# Reshaping a nanobody against TusB

The target is the sulfurtransferase complex subunit TusB from Gammaproteobacteria.

Target sequence: MVLHHLYGQQQLADCLALVGANDTLLIMDAGLLEVAGDALSALPCAVMLLNDTEFYGTDHSGPPVIDTSGWLELVCQHPHSMSWT

Starting nanobody, numbered sequentially rather than by an antibody scheme: QVQLVESGGGLVQAGGSLRLSCAASGYTSSIKDVGWFRQAPGKEREGVAAMFTGIGRTLYADSVKGRFTISRDKGKNTVYLQMDSLKPEDTATYYCAALVLSSSGLGEMHWGQGTQVTVSS

Here is the predicted structure of the unmutated complex.
Amino acid sequence: MVLHHLYGQQQLADCLALVGANDTLLIMDAGLLEVAGDALSALPCAVMLLNDTEFYGTDHSGPPVIDTSGWLELVCQHPHSMSWT
Amino acid sequence: QVQLVESGGGLVQAGGSLRLSCAASGYTSSIKDVGWFRQAPGKEREGVAAMFTGIGRTLYADSVKGRFTISRDKGKNTVYLQMDSLKPEDTATYYCAALVLSSSGLGEMHWGQGTQVTVSS
């Protein structure tokens, strides 16, 4: 199980090709949602967005948003992590 | 081979301040993502603060916003947690964890041993 931190679009295609069903993809910047587009919905793994700005309420147009405690839970659940820029 | 060592914990009265340090040692020259976590006896471990250097962002748990500040040395593998206006509920063992990149680009999360912070009323 790998926790993938996607920071940028330079390695986006490589990241999306590598993720497995037991992995989690954490999107580090909301702008990457637009860049990746429909490719995120086709992934075999959970996809989450790190809180980039304050969300008010539960906006439902994208992946679930997590905060610092959510990041901790992911780190504890995944023995390995990767960083993609 | 990579080790994280926390320091700076101790006993402090409510309203006081402490500065925690997390130093990485070993064969890596950089820390990418760092988090401070804490666990009180009988409670689950919780996230306190995180620094994501690839995007220049910091995040804080709501319970510590405005009181705690995460920072790092320029060009060093040392990260700090400045804790001000401490409350008895901040009493916990504080751990750091860091994403340390290998030469292949694969990162692994490394955990420290923890440092005790006790805030007396």
């Amino acid at each position: 199980m790998v926790l993938h931190h996607l920071y940028g679009q330079q390695q986006l295609a490589d990241c999306l090709a590598l993720v497995g069903a037991n992995d989690t993809l954490l999107i580090m910047d909301a702008g990457l949602l637009e860049v990746a587009g429909d490719a995120l919905s086709a992934l075999p793994c959970a996809v989450m967005l790190l809180n980039d700005t304050e969300f008010y309420g539960t906006d439902h147009s994208g992946p679930p948003v997590i905060d610092t405690s959510g990041w901790l839970e992911l780190v504890c659940q995944h023995p390995h992590s990767m960083s993609w820029t | 081979q990579v080790q994280l060592v926390e320091s700076g914990g101790g006993l402090v009265q409510a309203g006081g301040s402490l500065r925690l340090s997390c130093a990485a040692s070993g064969y890596t020259s950089s820390i990418k993502d760092v988090g401070w976590f804490r666990q009180a006896p009988g409670k689950e471990r919780e996230g306190v603060a995180a620094m994501f250097t690839g995007i220049g962002r910091t995040l804080y748990a709501d319970s510590v916003k405005g009181r705690f500040t995460i920072s790092r040395d320029k060009g060093k593998n040392t990260v700090y947690l400045q804790m001000d206006s401490l409350k008895p509920e901040d009493t916990a063992t504080y751990y750091c964890a860091a994403l340390v990149l290998s030469s292949s680009g694969l990162g692994e999360m490394h955990w420290g041993q923890g440092t005790q912070v006790t805030v007396s009323s």

All structures and effects on binding described here come from computation, not from experiment.

## CDR2 and neighboring loops

The first step, L59I+L106I in the nanobody, is predicted to be neutral, so the starting design remains the parent, the best design so far. In CDR2, I59 rests against target L50 and T68 as the leucine does, while position 106 in CDR3 trades target M82 for H80. Both sites seem to tolerate a differently branched aliphatic side chain.

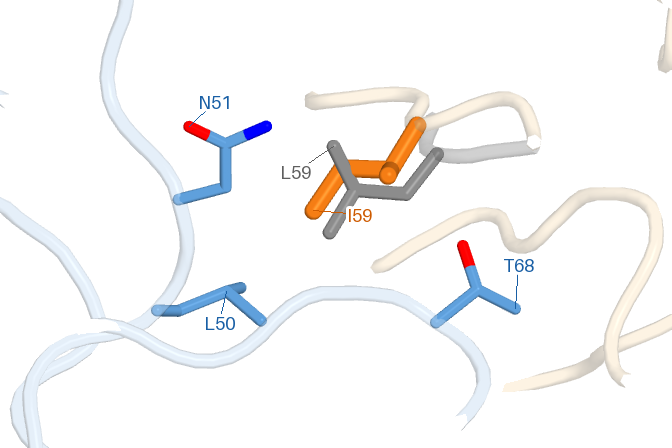
L59I beside target L50, N51 and T68, with the old side chain gray, the new one orange and target residues blue. Each close-up shows one of several predicted models, with close polar atoms joined by dashes; the text counts only contacts that most of the models share.

With D33L+F52V+T53L, predicted affinity is lower. In the parent, D33 of CDR1 hydrogen-bonds to target Y7, F52 of CDR2 lies against target M28, L50 and W71, and T53 has no consistent partner. The variant cannot be placed reliably on TusB and is dropped. Losing either the hydrogen bond or the aromatic ring could be responsible.

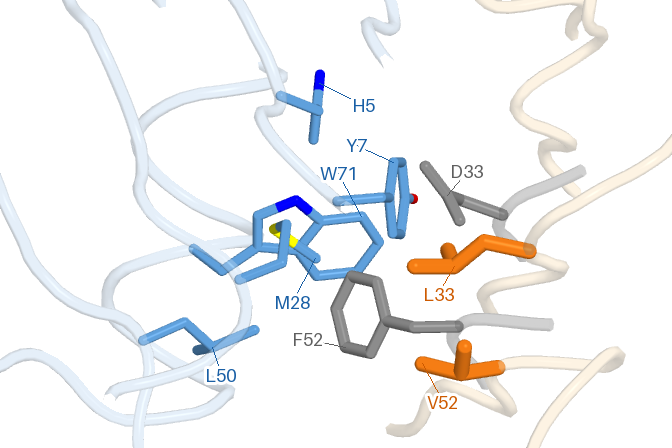
D33L and F52V with target H5, Y7, M28, L50 and W71.

F52P+G54L is also expected to hurt, and the parent stays. Proline removes the ring from that same hydrophobic patch, while leucine replaces a glycine with no lasting target contact. Both restrict the CDR2 backbone and might distort the loop, but the modelled complex is too uncertain to tell.

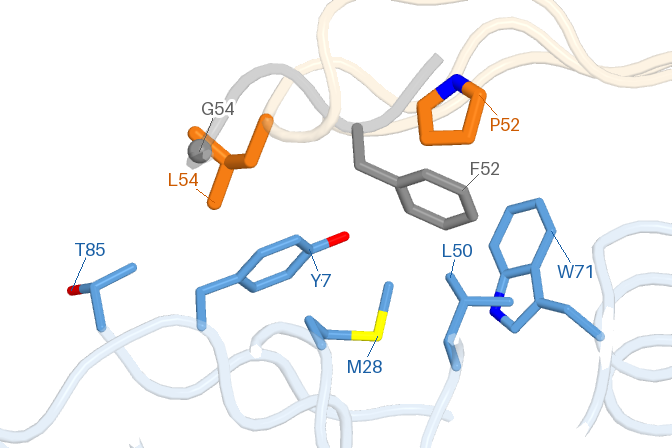
F52P and G54L with target Y7, M28, L50, W71 and T85.

## Around target H5, Y7 and S81

K32F+D33E, in CDR1, is computed to be favorable and becomes the parent. E33 keeps the hydrogen bond to target Y7 and now also lies against H5 and W71, as though the extra methylene supplies useful reach. The old K32 only grazes target S83 and T85, and F32 finds no regular partner. The contacts point to the glutamate, although this step does not separate the two mutations.

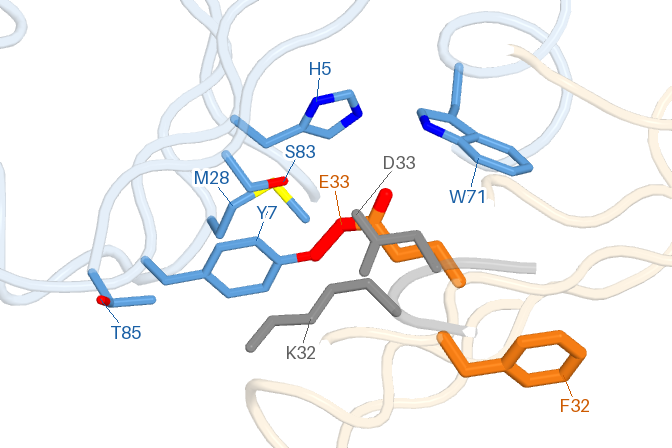
D33E and K32F with target H5, Y7, M28, W71, S83 and T85.

The variant E33M+S104G+L106T is predicted to bind much more weakly and is discarded. It loses the carboxylate that bonds to target Y7, along with a CDR3 leucine resting on target M82 and a serine that brushes it. No trustworthy binding geometry emerges, so the cost cannot be divided among them.

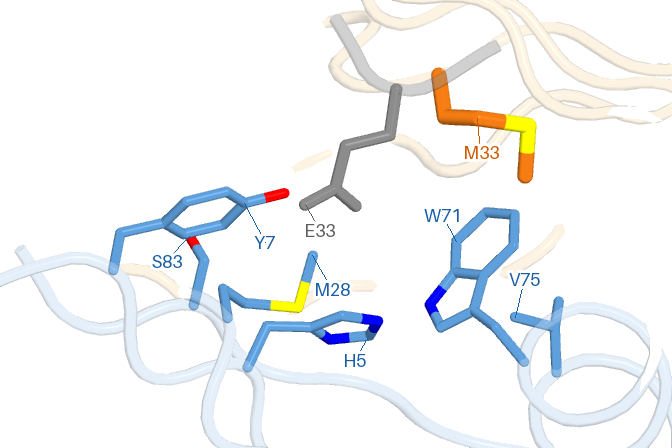
E33M with target H5, Y7, M28, W71, V75 and S83.

G54R+L99M leaves predicted affinity about the same. R54 reaches target Y7 and T85, where glycine only skims Y7, and M99 in CDR3 adds target H5 to the leucine's contact with S81. Meanwhile, binder L59 loses target D67. The added contacts bring no clear net benefit, and the parent is unchanged.

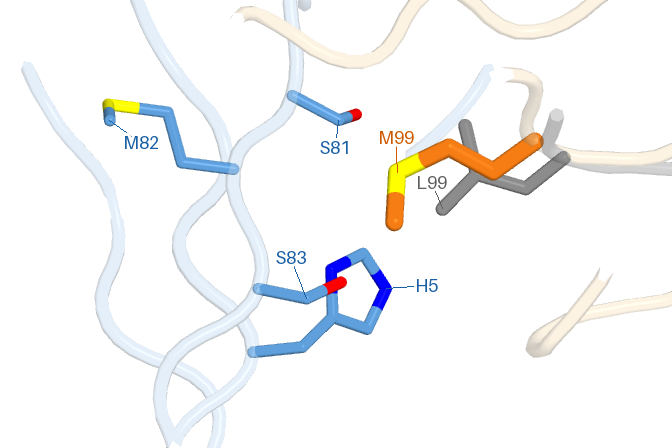
L99M with target H5, S81, M82 and S83.

On its own, F52S is predicted to be strongly deleterious and is rejected. With serine in place of the ring that covers target M28, L50 and W71, the nanobody has no well-defined placement. Here the loss belongs to position 52 alone, probably because a small polar side chain cannot cover so broad a nonpolar surface.

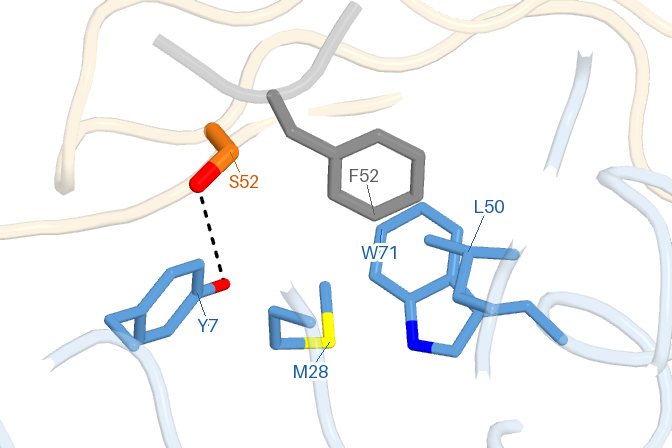
F52S with target Y7, M28, L50 and W71.

Next comes L99Y, for which predicted affinity is much higher. Where leucine leans on target S81, tyrosine contacts L3, H5, V75, H80 and S81 and hydrogen-bonds to the backbone of H78. Nearby, binder M109 gains a main-chain hydrogen bond with target P79. The ring appears to fill a recess and deliver its hydroxyl to a backbone partner, a combination neither leucine nor methionine offers. Y99 is carried forward.

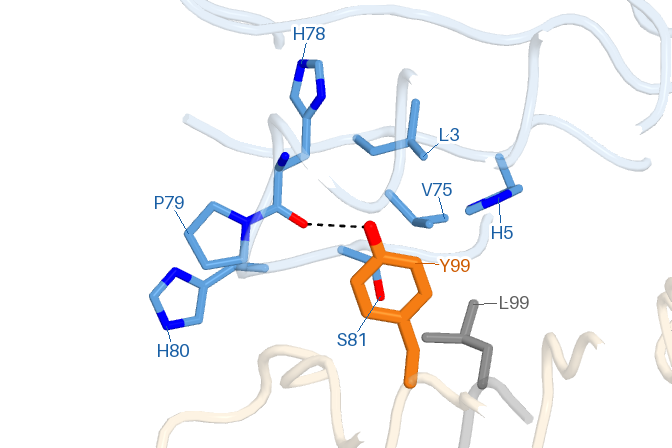
L99Y with target L3, H5, V75, H78, P79, H80 and S81.

## The surface around target W71 and M28

G35N, in CDR1, is computed to be highly unfavorable and is not kept. Asparagine presses against target W71, which glycine hardly reaches, but other contacts give way: binder F37 leaves W71, binder Y99 leaves target L3, and binder R57 loses its hydrogen bond to the target N51 backbone. The new side chain may nudge the two surfaces out of register.

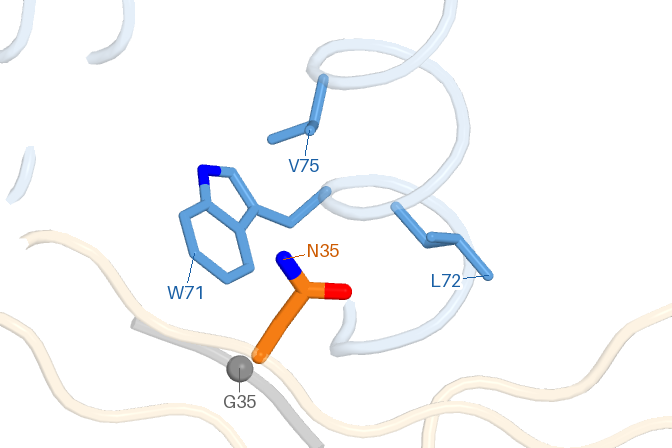
G35N with target W71, L72 and V75.

Predicted affinity is lower for G35D+I55V too, so the parent stands. D35 hydrogen-bonds to target W71, and position 55 in CDR2 shifts from target Y7 to M28. However, binder E33 loses its hydrogen bonds to target Y7 and S83. Either mutation could be disturbing this polar network, and the new bond apparently does not compensate.

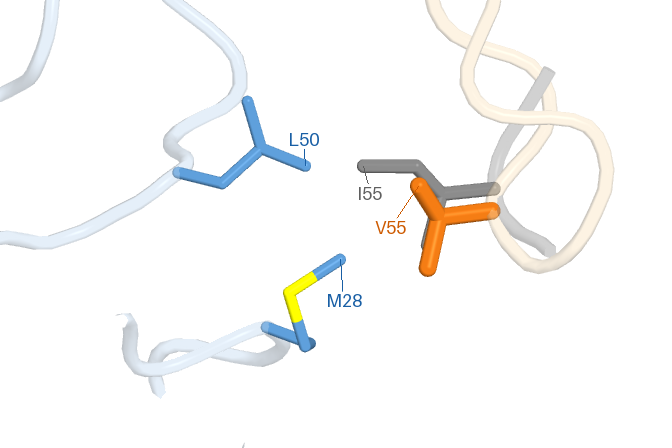
I55V with target M28 and L50, the old binder superimposed on the new pose.

F52M+G107T is expected to hurt considerably and is set aside. M52 retains target Y7, M28 and W71 but misses L50, and binder R57 again lets go of the target N51 backbone. In CDR3, T107 keeps the main-chain bond to target S81 and adds side-chain hydrogen bonds to it. Given the F52S result, the missing ring is the likelier cause, though threonine may contribute.

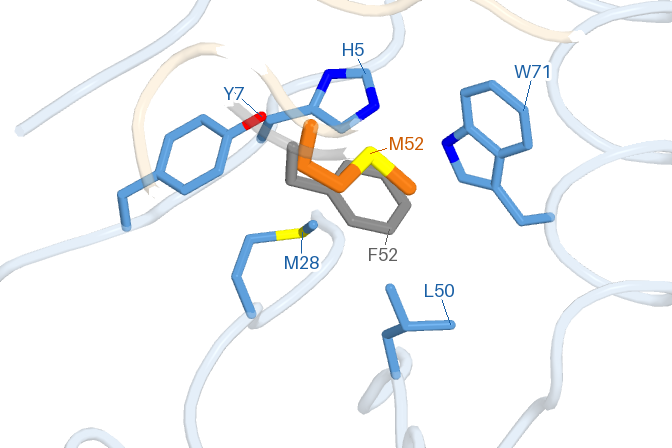
F52M with target H5, Y7, M28, L50 and W71.

The pair G35T+A50V is predicted to be neutral and does not replace the parent. T35 lies against target W71 and hydrogen-bonds to it, while V50 in CDR2 touches that ring as alanine does. In exchange, binder F37 loses W71 and binder E33 loses its bond to target S83. Position 35 can therefore accept a side chain, at least alongside V50, but gains and losses seem to cancel.

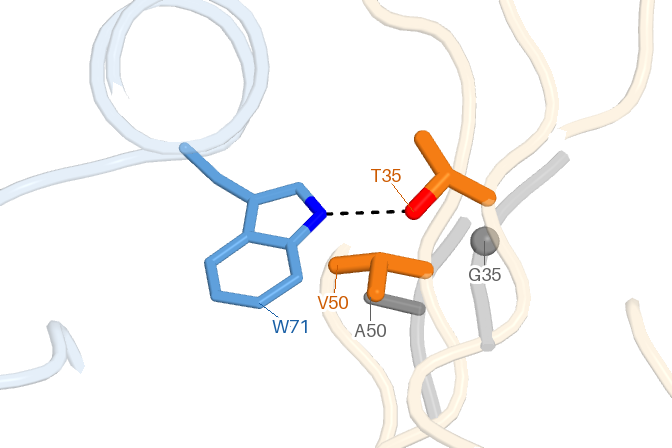
A50V and G35T with target W71.

## The CDR2 rim and the CDR3 strand

V34M+G54I is predicted to bind more tightly and becomes the parent. I54 settles against target Y7 and T85, where glycine has no persistent contact, while M34 in CDR1 stays as marginal to target W71 as valine. Nonpolar cover for Y7 is a plausible explanation. Still, arginine reaches the same residues in the neutral G54R+L99M step, so contact alone seems insufficient, and an indirect effect of M34 remains possible.

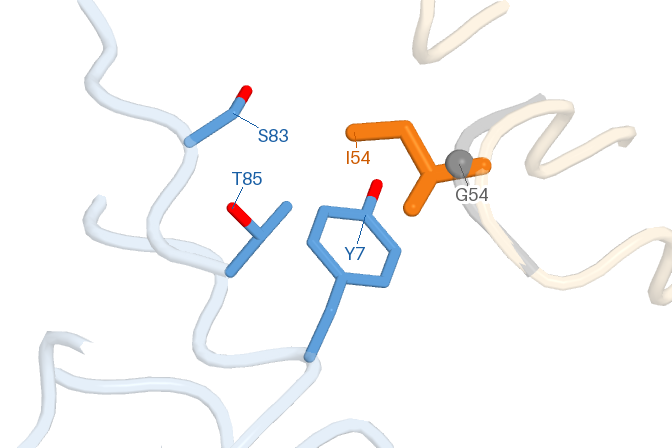
G54I with target Y7, S83 and T85.

R57Y+G107M+E108D is computed to be unfavorable and goes no further. Y57 exchanges arginine's hydrogen bond to the target N51 backbone for one to D52. M107 preserves the main-chain pairing with target S81 and leans on it, and D108 bonds to target H80, which the glutamate scarcely meets. These contacts do not readily explain the loss.

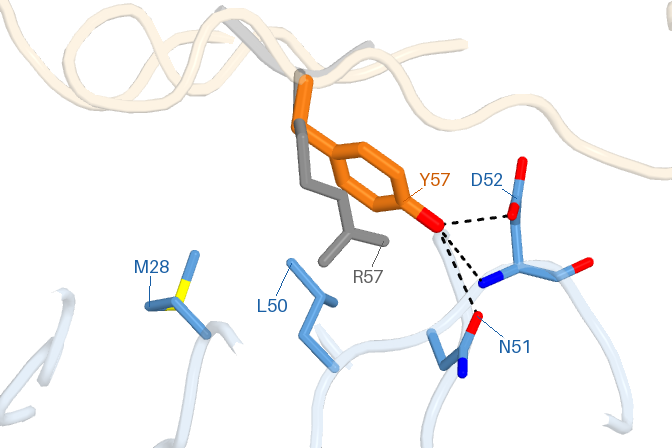
R57Y with target M28, L50, N51 and D52.

For E33D+M34V+Y99S, predicted affinity is far lower, and the parent is retained. D33 holds only target Y7, and V34 remains peripheral. S99 just brushes target S81, giving up the tyrosine's recess, and the main-chain bonds from binder G107 and M109 to target S81 and P79 disappear. This suggests that Y99 helps seat the CDR3 backbone, although the two reversions may share the cost.

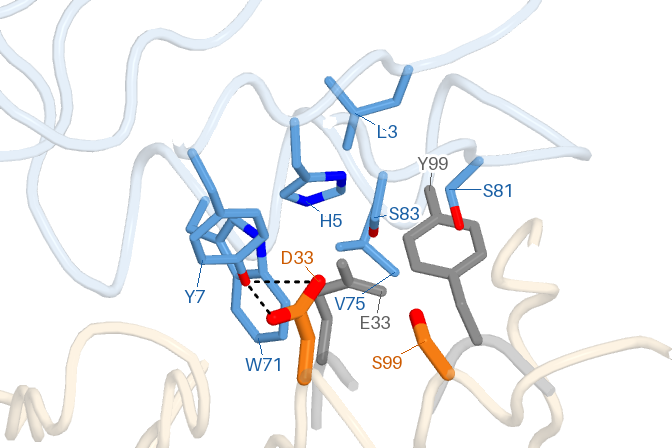
Y99S and E33D with target L3, H5, Y7, W71, V75, S81 and S83.

T58L+G107S is expected to make little difference and is not adopted. Position 58 in CDR2 has no stable target contact with either side chain. S107 keeps the backbone bond to target S81 and adds some packing there, so a small side chain appears to fit.

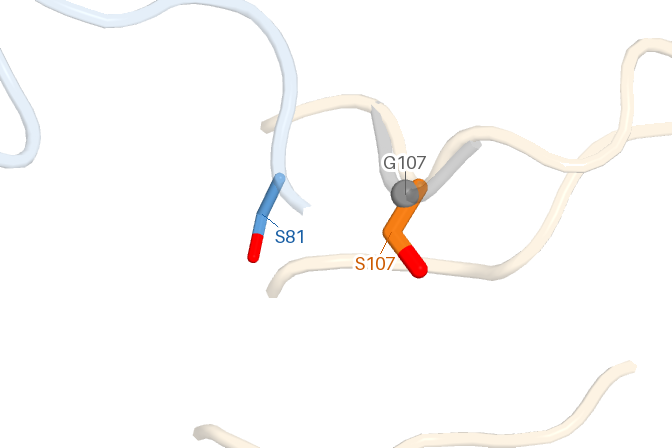
G107S with target S81.

G105P+G107S+M109A, all in CDR3, is predicted to be beneficial and is kept. P105 rests on target M82, where glycine has no regular partner, and S107 again pairs with and lies against target S81. A109 gives up target V75 but keeps its packing and main-chain bond with P79, and framework R45 gains target L72. Since G107S also appears in a neutral step, proline or alanine more likely makes the difference, proline perhaps by stiffening the loop, but neither is tested alone.

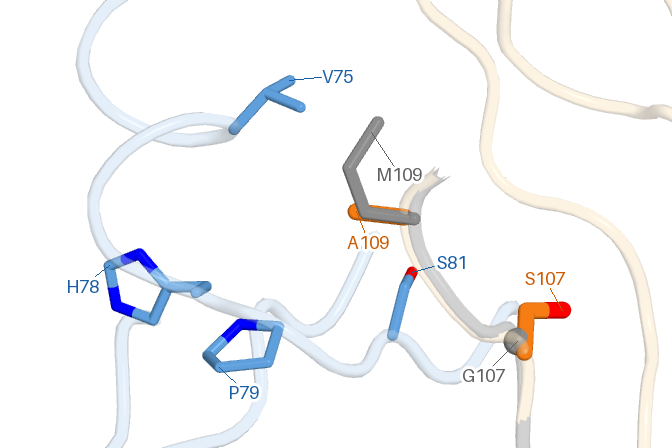
M109A and G107S with target V75, H78, P79 and S81.

## The whole interface

The best design carries K32F+D33E+V34M+G54I+L99Y+G105P+G107S+M109A. Its predicted affinity is much higher than that of the starting nanobody, and its interface is modelled with confidence.

Final sequence: QVQLVESGGGLVQAGGSLRLSCAASGYTSSIFEMGWFRQAPGKEREGVAAMFTIIGRTLYADSVKGRFTISRDKGKNTVYLQMDSLKPEDTATYYCAAYVLSSSPLSEAHWGQGTQVTVSS

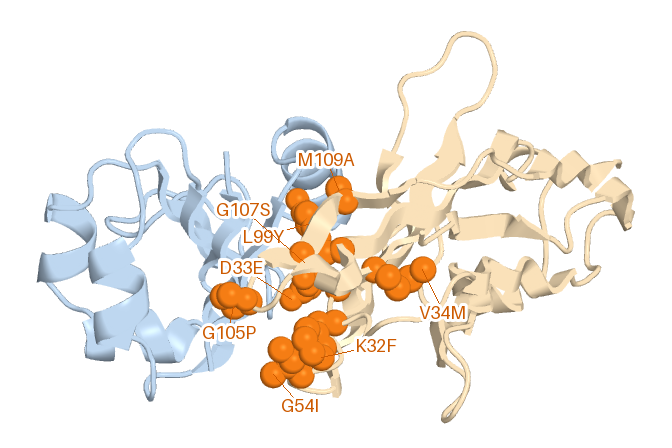
The final complex, with the target pale blue, the binder pale orange and side chains that differ from the start as orange spheres.

The predictions favor two aromatic anchors on the binder: phenylalanine at 52, across target M28, L50 and W71, and tyrosine at 99, among target L3, H5, V75 and H80 with a hydrogen bond to the H78 backbone. Single mutations support both. On the weaker evidence of combined mutations, they also favor glutamate at 33, bonding to target Y7 and S83, isoleucine at 54, over target Y7 and T85, and proline at 105, against target M82.

Binder positions 107 and 109 pair with target S81 and P79 through the main chain, and small side chains suffice there. Aliphatic residues suit binder 59 and 106, while framework F37 and W111, never varied, cover the target helix around L72, V75 and C76.

The predictions argue against replacing F52, shrinking Y99 or putting asparagine at 35. Less certainly, they disfavor aspartate at 35 and a nonpolar residue at 33. Glycine remains a sound choice at 35, since every variant that adds a contact from there to target W71 gives up others elsewhere.